A nanobody against a Megamonas helix-turn-helix regulator

The starting design is a 115-residue nanobody that lies against the helices and loops of a helix-turn-helix transcriptional regulator from Megamonas, possibly one domain of that protein. All structures and outcomes here are model predictions, untested by experiment.

Target: KNPLHLGMGSMSKQYRLSKACTLLRKTSLSITDISYTVGFQHAPYFTKLFTQYIGETPSEYRKEYMRFGEDSFS

Starting design: QVQLVESGGALVQPGGSLRLSCAASGFTVSTYTMRWYRQAPGKEREWVAGMYPRGGRTSYEDSVKGRFTISRDDARNTVYLQMNSLKPEDTAVYYCNVIMERFYWGQGTQVTVSS

The two are predicted to dock like this:
């Protein structure tokens, strides 16, 4: 469990988005379910923010990690 | 342990060019998406460019497309950001990034574009 984040600025955003990245890699939860799990009330807004800050959509992130996670080192 | 060390930041004139380097240790740069971010005074840190693992596909924030190029030297485990046609609005601290269980950052390197 990560340390407490004491604000709603970039540290809170990084914390929530890093948890979203973890869920995208490690679970089959839908993008919508992930958005609610990490504290967003609106899945389209989560997708926009994730894409803006991470540089790719949640679906693209999951797709690339599924492909590379299976054979990135072979 | 994951470490990222940026270098190459400098004061340059508008229209100039600069290449930033990000030396990585503790992981292999070709196996993760490597990213560059920047943070101007008083603004949030924002994504600038990314490079996917294997295959090497790249992506850029709209305001830098055609001017900046991200690249990678696997033998040196190093990522680069070539910045051309620099503008005053490119002035910022530039950070190298990898996302694993959390965001990992380097210390940043200052780029100042001023006449």
């Amino acid at each position: 469990k990560n340390p407490l984040h004491l604000g709603m600025g970039s540290m809170s955003k990084q914390y929530r988005l890093s948890k979203a990245c973890t869920l995208l890699r490690k679970t089959s939860l839908s993008i919508t379910d992930i958005s609610y799990t990490v504290g967003f009330q609106h899945a389209p807004y989560f997708t926009k923010l994730f894409t803006q800050y991470i540089g790719e959509t949640p679906s693209e992130y999951r797709k690339e990690y599924m492909r590379f996670g299976e054979d990135s080192f072979s | 342990q994951v470490q990222l060390v940026e270098s190459g930041g400098a004061l340059v004139q508008p229209g100039g060019s600069l290449r930033l380097s990000c030396a990585a240790s503790g992981f292999t740069v070709s196996t993760y998406t490597m990213r560059w971010y920047r943070q101007a005074p008083g603004k949030e840190r924002e994504w600038v460019a990314g490079m996917y693992p294997r295959g090497g596909r790249t992506s850029y924030e709209d305001s830098v497309k055609g001017r900046f190029t991200i690249s990678r030297d696997d033998a040196r485990n190093t990522v680069y950001l070539q910045m051309n046609s620099l503008k005053p609005e490119d002035t910022a601290v530039y950070y190298c990034n990898v996302i694993m269980e959390r965001f990992y950052w380097g210390q940043g390197t200052q780029v100042t574009v001023s006449s």

Numbering runs sequentially along each chain, without an antibody numbering scheme. The binder's CDR3 rests on a helical patch around target Leu17, Cys21, Tyr53 and Ile54. CDR1 and CDR2 reach target Glu56, Glu64 and the tail beyond. From the binder's framework, Tyr37 and Trp47 meet target residues 53 to 55, Glu44 pairs with target Lys13, and Trp105 hydrogen-bonds to target Gln14. Each mutant is made from the best design so far and compared with it.

1. Q: Binder Phe103, in CDR3, packs against target Gln14, Leu17, Ser18, Tyr53 and Ile54. What does Phe103Gln do? A: It brings a large predicted loss, and the model no longer places the binder reliably. A flexible, polar amide is probably a poor substitute for a flat ring on this partly hydrophobic patch.

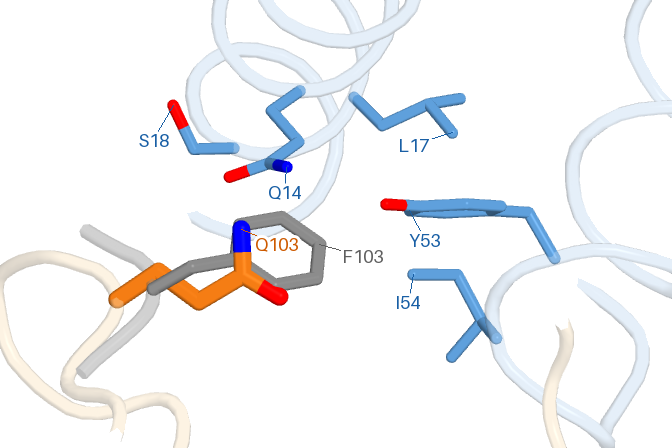
Phe103Gln is overlaid on the earlier pose near target Leu17, Tyr53 and Ile54, with the old side chain gray, the new one orange and target residues blue. Dashes in these pictures mark polar contacts in a single prediction; the text goes by what most predictions agree on, which may be fewer bonds.

2. Q: Next door, binder Arg102 only grazes target Ser18. What happens when Arg102Asp reverses its charge? A: Predicted affinity is lower. The aspartate still grazes Ser18, but binder Trp105 loses its hydrogen bond to target Gln14. A short acidic side chain may unsettle CDR3 and the framework that follows it.

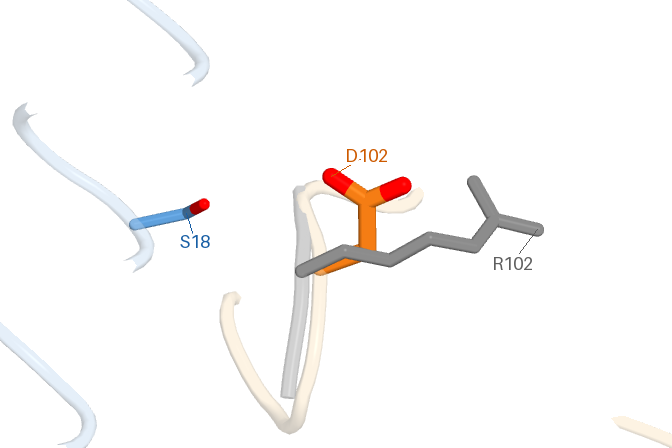
Arg102Asp is shown beside target Ser18.

3. Q: Binder Arg35, in CDR1, hydrogen-bonds to the backbone of target Ile54 and forms a salt bridge with target Glu56. How does Arg35Lys compare? A: The mutant is inferior by the score. Lysine keeps both interactions and also packs against Ile54, while binder Trp47 loses touch with that residue. Arginine's broad guanidinium group may serve two partners at once with better geometry than a single amine can.

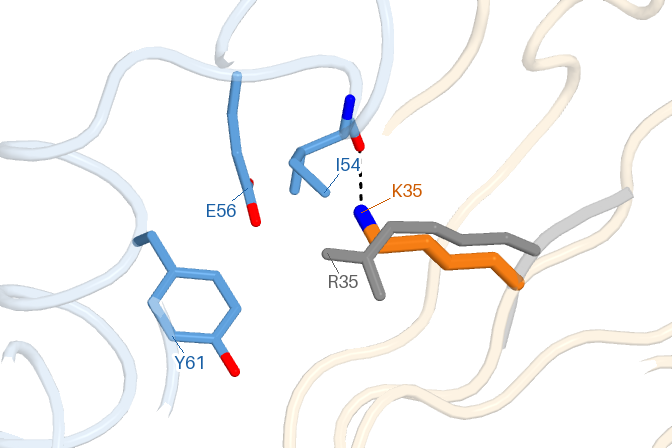
Arg35Lys is shown with target Ile54, Glu56 and Tyr61.

4. Q: Binder Pro53, in CDR2, rests against target Phe68. What follows from Pro53Tyr? A: This is a predicted gain, and the mutant becomes the best design so far. Tyrosine keeps the Phe68 contact, packs against target Glu64 and Tyr65, and hydrogen-bonds to the Glu64 backbone. Binder Thr33 gains a hydrogen bond to Glu64, while binder Arg57 gives up its salt bridge there. The ring likely covers helix surface that proline cannot reach.

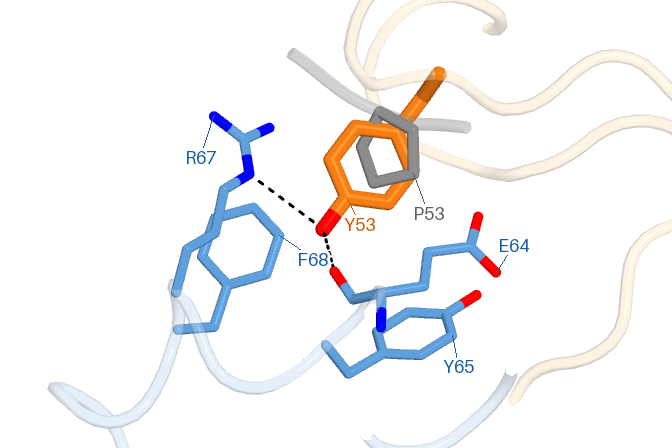
Pro53Tyr is shown with target Glu64, Tyr65, Arg67 and Phe68.

5. Q: Binder Phe103 still sits among target Gln14, Leu17, Ser18, Tyr53 and Ile54. What comes of Phe103Leu, which keeps the position hydrophobic? A: The calculation strongly disfavors it and finds no dependable pose. Hydrophobicity alone seems insufficient, perhaps because a smaller, branched side chain cannot span the patch as the ring does.

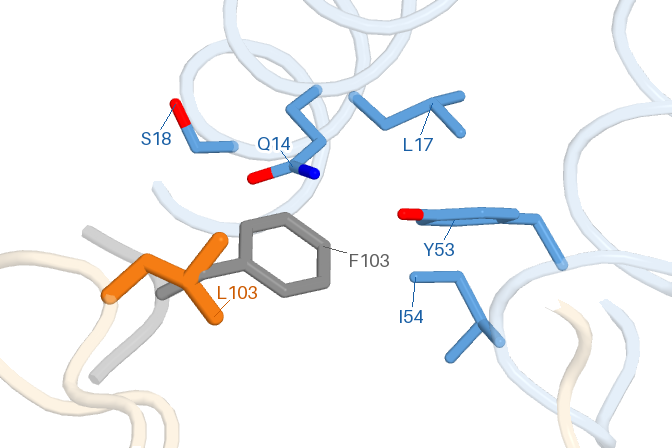
Phe103Leu is overlaid on the earlier pose near target Leu17, Tyr53 and Ile54.

6. Q: Binder Arg35 still links the backbone of target Ile54 with target Glu56. How does Arg35Lys fare now that the binder carries Pro53Tyr? A: Predicted affinity is much lower. Lysine again makes both polar contacts and packs against Ile54, and binder Arg57 recovers its salt bridge to target Glu64. These contacts do not explain the drop, but two backgrounds now point to a preference for arginine itself.

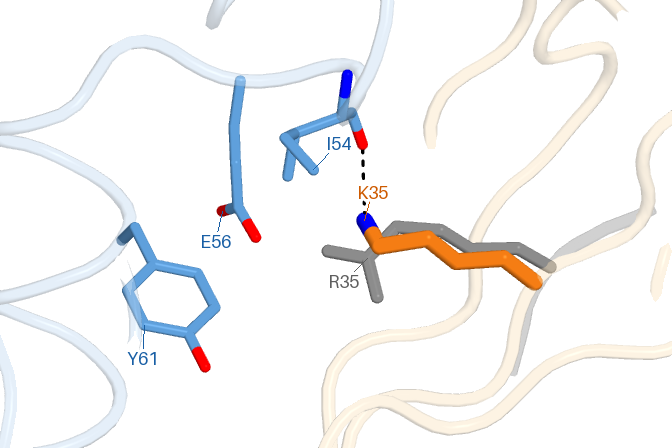
Arg35Lys is shown in this background with target Ile54, Glu56 and Tyr61.

7. Q: Binder Tyr52, in CDR2, lies against target Glu56. What is the effect of Tyr52Asp? A: The result is a predicted loss. The packing against Glu56 disappears, and the new carboxylate sits close to target Glu64. Removing a ring and bringing like charges together probably both count against it on this acidic surface.

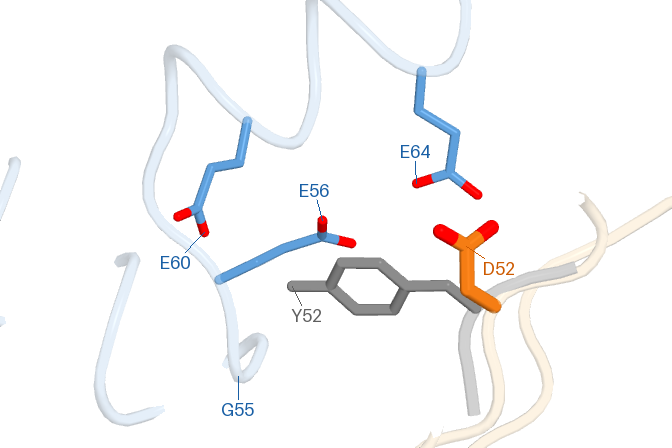
Tyr52Asp is shown with target Gly55, Glu56, Glu60 and Glu64.

8. Q: Binder Glu101, in CDR3, lightly brushes target Ser18, Thr22 and Arg25. What if Glu101Gln removes its charge? A: The calculation disfavors this mutant. Glutamine still brushes Thr22 and Arg25, and binder Tyr52 gains a hydrogen bond to the backbone of target Gly55. However, binder Thr33 loses its bond to target Glu64, and binder Phe103 and Trp105 stop packing against target Leu17 and Gln14, respectively. A negative charge near Arg25 may help position the loop even without a salt bridge.

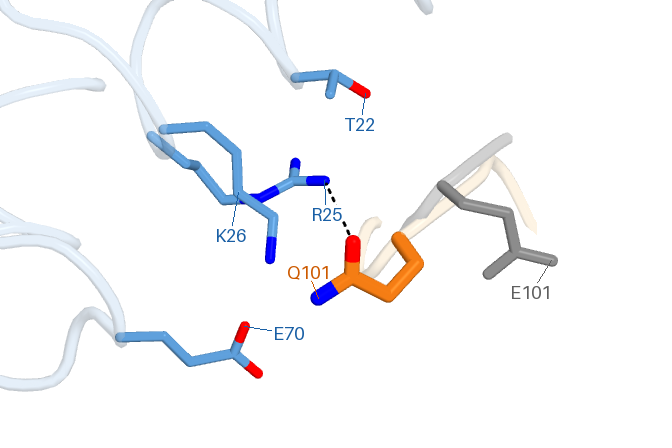
Glu101Gln is shown with target Thr22, Arg25, Lys26 and Glu70.

9. Q: The binder's Tyr53 packs against target Glu64, Tyr65 and Phe68 and hydrogen-bonds to the Glu64 backbone. What happens when Tyr53Phe removes its hydroxyl? A: The mutant is superior by the score and takes over as the best design so far. Phenylalanine packs against Glu64 and Tyr65, gives up Phe68, and hydrogen-bonds to Glu64 through its own backbone. The ring appears to be the useful part, and it may settle more easily without a hydroxyl to accommodate.

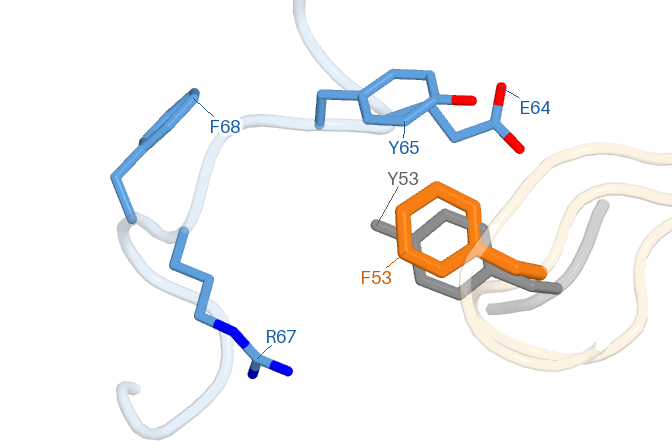
Tyr53Phe is shown with target Glu64, Tyr65, Arg67 and Phe68.

10. Q: Binder Glu101 remains in light contact with target Ser18, Thr22 and Arg25. Where does Glu101Pro lead? A: It leads to a large predicted loss. Proline packs against Arg25, but the backbones of binder Met100 and Phe53 lose their hydrogen bonds to target Arg25 and Glu64, respectively. Binder Phe103 also leaves target Leu17. Like glutamine, proline removes the charge, and its rigid backbone may distort CDR3 as well.

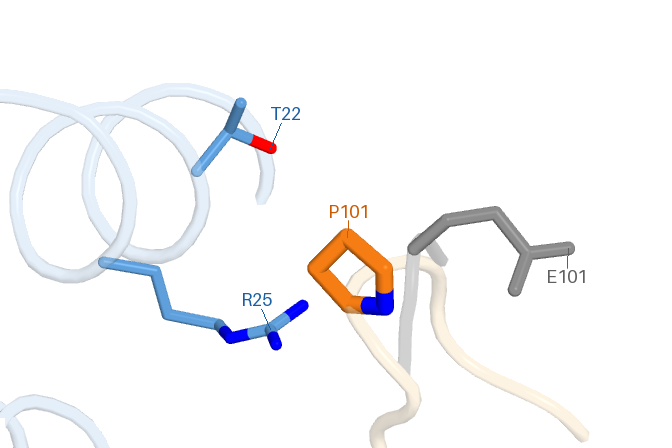
Glu101Pro is shown near target Thr22 and Arg25, with the earlier binder overlaid on the new pose.

11. Q: Binder Tyr32, in CDR1, makes only faint contact with target Tyr65. What does Tyr32Trp change? A: Predicted affinity is higher, so this mutation is carried forward. Tryptophan packs against both Arg25 and Tyr65 of the target. Binder Thr33 moves its hydrogen bond from target Glu64 to Tyr65, and binder Arg54 now packs against Glu64 and bonds to it through its own backbone. The larger indole probably bridges the two target side chains, offering a surface that suits both a cation and another ring.

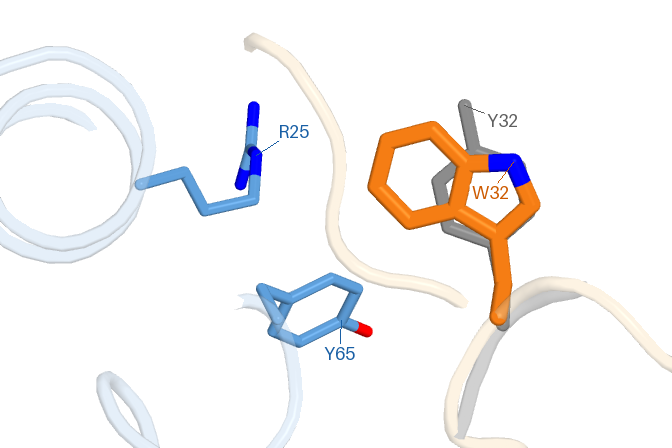
Tyr32Trp is shown with target Arg25 and Tyr65.

12. Q: Binder Arg57, in CDR2, now just skims target Glu64. How does the design respond to Arg57Phe? A: The mutant is far inferior by the score. Phenylalanine finds no lasting partner, binder Trp32 comes away from target Arg25 and Tyr65, and binder Thr33 loses its backbone bond to Tyr65. New contacts from binder Thr33, Arg35 and Trp47 do not compensate. A positive charge near the target's glutamates may help keep this side of the binder seated.

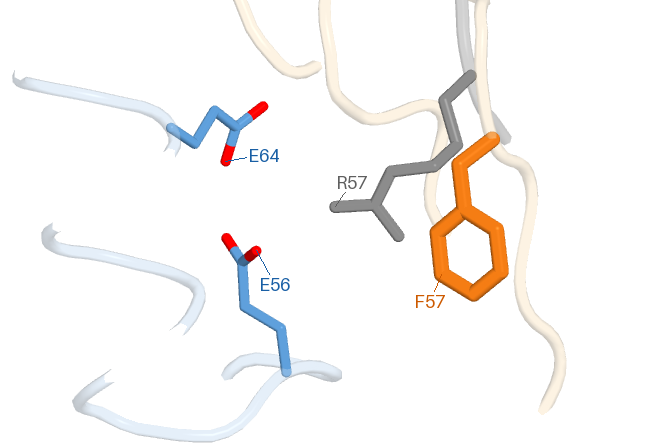
Arg57Phe is shown with target Glu56 and Glu64.

13. Q: Binder Phe103 continues to contact target Gln14, Leu17, Ser18, Tyr53 and Ile54. What does the model make of Phe103Pro? A: It predicts a large loss and cannot settle on a pose. Proline's small ring lacks the reach and flat face of phenylalanine, and it may also bend the end of CDR3 unfavorably.

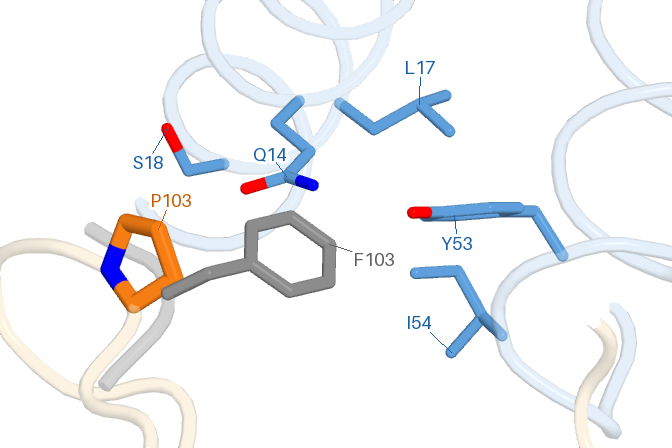
Phe103Pro is overlaid on the earlier pose near target Leu17, Tyr53 and Ile54.

14. Q: Binder Arg54, in CDR2, bonds through its backbone to target Glu64 and packs against Glu64 and Arg67, despite sharing the latter's charge. What results from Arg54Tyr? A: The mutation is disfavored by the calculation. Tyrosine only grazes target Glu64 and Glu70, although binder Thr33 regains its bond to Glu64. A flexible, positive side chain may suit these acidic neighbors better than a neutral ring does.

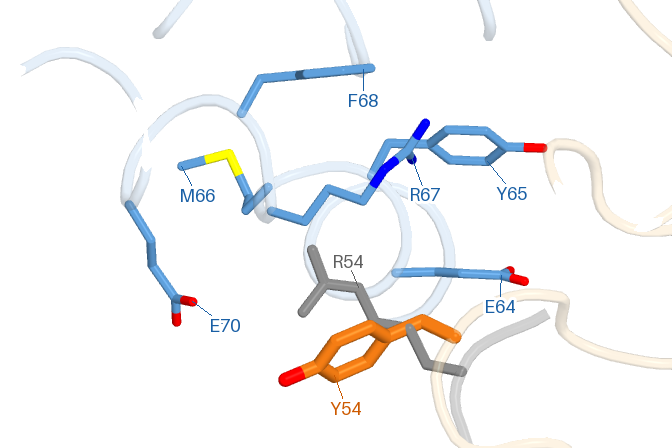
Arg54Tyr is shown with target Glu64, Arg67 and Glu70.

15. Q: Binder Arg54 has the same contacts with target Glu64 and Arg67. What about Arg54Lys? A: Predicted affinity is about the same, and arginine stays. Lysine merely brushes target Lys63, Glu64 and Met66, while binder Thr33 again bonds to Glu64. Both lysine and tyrosine give up arginine's close contacts, so the retained charge is a plausible reason that they fare differently.

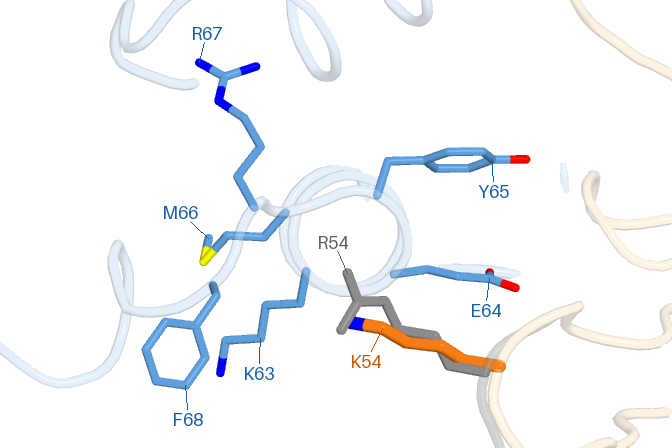
Arg54Lys is shown with target Lys63, Glu64, Met66 and Arg67.

16. Q: Binder Phe103 still covers target Gln14, Leu17, Ser18, Tyr53 and Ile54. How does Phe103Leu do with binder Trp32 and Phe53 in place? A: It is strongly disfavored, again without a reliable pose. The gains in CDR1 and CDR2 apparently cannot make up for losing this ring.

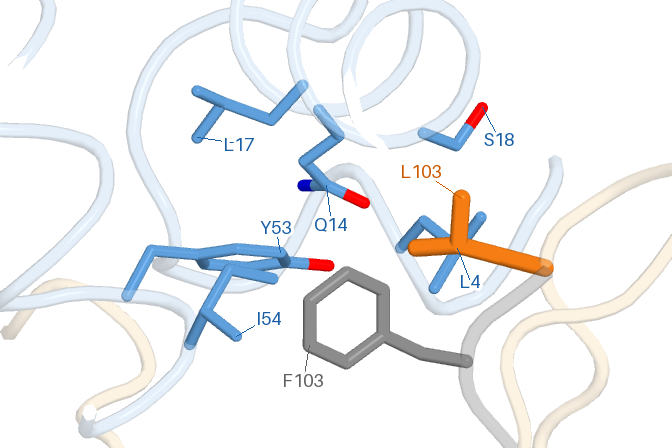
Phe103Leu is overlaid on the preceding best design's pose near target Leu17, Tyr53 and Ile54.

17. Q: Binder Arg57 remains at the fringe of target Glu64. What is the outcome of Arg57Lys? A: The score is essentially unchanged, and the mutation is not kept. Lysine makes no persistent target contact, binder Tyr52 gains a hydrogen bond to target Glu56, and binder Arg54 moves away from target Arg67. Set beside the phenylalanine mutant, this suggests that a positive, polar side chain matters more here than direct contact.

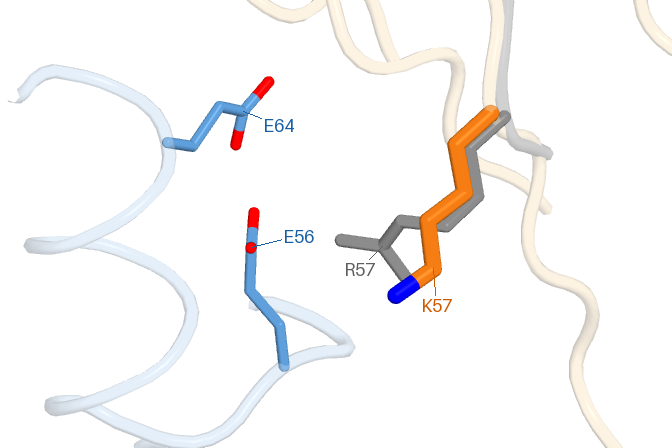
Arg57Lys is shown with target Glu56 and Glu64.

18. Q: Binder Arg102 still has only its light contact with target Ser18. How does Arg102Lys compare? A: There is no clear predicted gain or loss, so arginine is retained. Lysine grazes Ser18 in the same way. Given the aspartate result, this position seems to prefer a long, positive side chain, though the contacts do not show why.

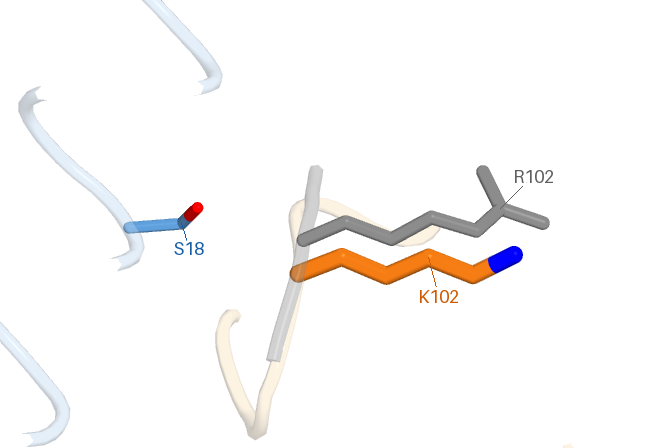
Arg102Lys is shown beside target Ser18.

19. Q: Binder Ile99, in CDR3, packs against target Ser18, Cys21 and Ile54. What does Ile99Thr do? A: Predicted affinity falls. Threonine reaches only Ser18, and binder Arg54 loses its packing and backbone bond with target Glu64. The smaller, more polar side chain probably leaves the hydrophobic surface of Cys21 and Ile54 poorly covered.

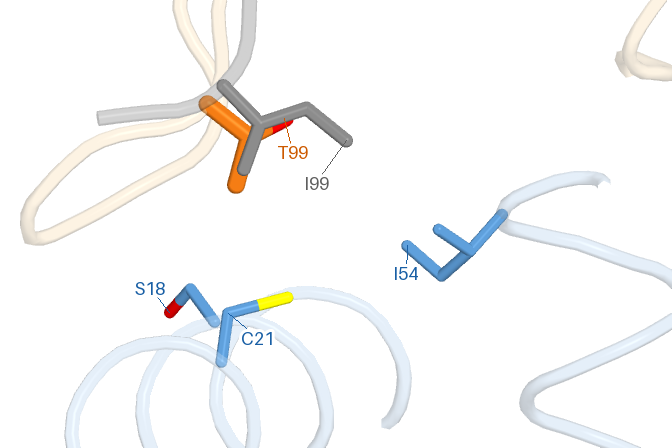
Ile99Thr is shown with target Ser18, Cys21 and Ile54.

The best design overall is the mutant from trial 11, which carries Tyr32Trp and Pro53Phe, the latter reached by way of tyrosine. It is far superior to the start by the score, and its interface is predicted with confidence.

Final design: QVQLVESGGALVQPGGSLRLSCAASGFTVSTWTMRWYRQAPGKEREWVAGMYFRGGRTSYEDSVKGRFTISRDDARNTVYLQMNSLKPEDTAVYYCNVIMERFYWGQGTQVTVSS

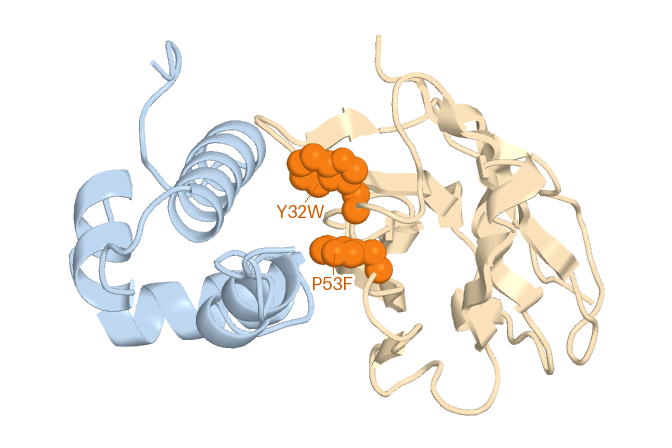
The whole final complex is shown with the target pale blue, the binder pale orange and the side chains that differ from the start as orange spheres.

The predictions favor a binder that covers two patches of this target with aromatic rings. On the patch around target Leu17, Tyr53 and Ile54, they favor phenylalanine at binder position 103, supported by the hydrophobic Ile99. On the patch formed by target Arg25, Glu64 and Tyr65, they favor tryptophan at binder position 32 and phenylalanine at 53. Between the patches, binder Arg35 is preferred for joining the target's Ile54 backbone to Glu56, with binder Tyr52 alongside. Framework residues Tyr37, Glu44, Trp47 and Trp105 also contact the target, but no mutant tests them.

At the edges, the calculation favors glutamate at binder position 101 and accepts either arginine or lysine at 54, 57 and 102. It advises against giving up the ring at 103, shrinking 99 to threonine, putting lysine at 35, or placing aspartate at 52 or 102. It also disfavors glutamine or proline at 101, tyrosine at 54 and phenylalanine at 57, so even a residue that makes little contact may not be free to change.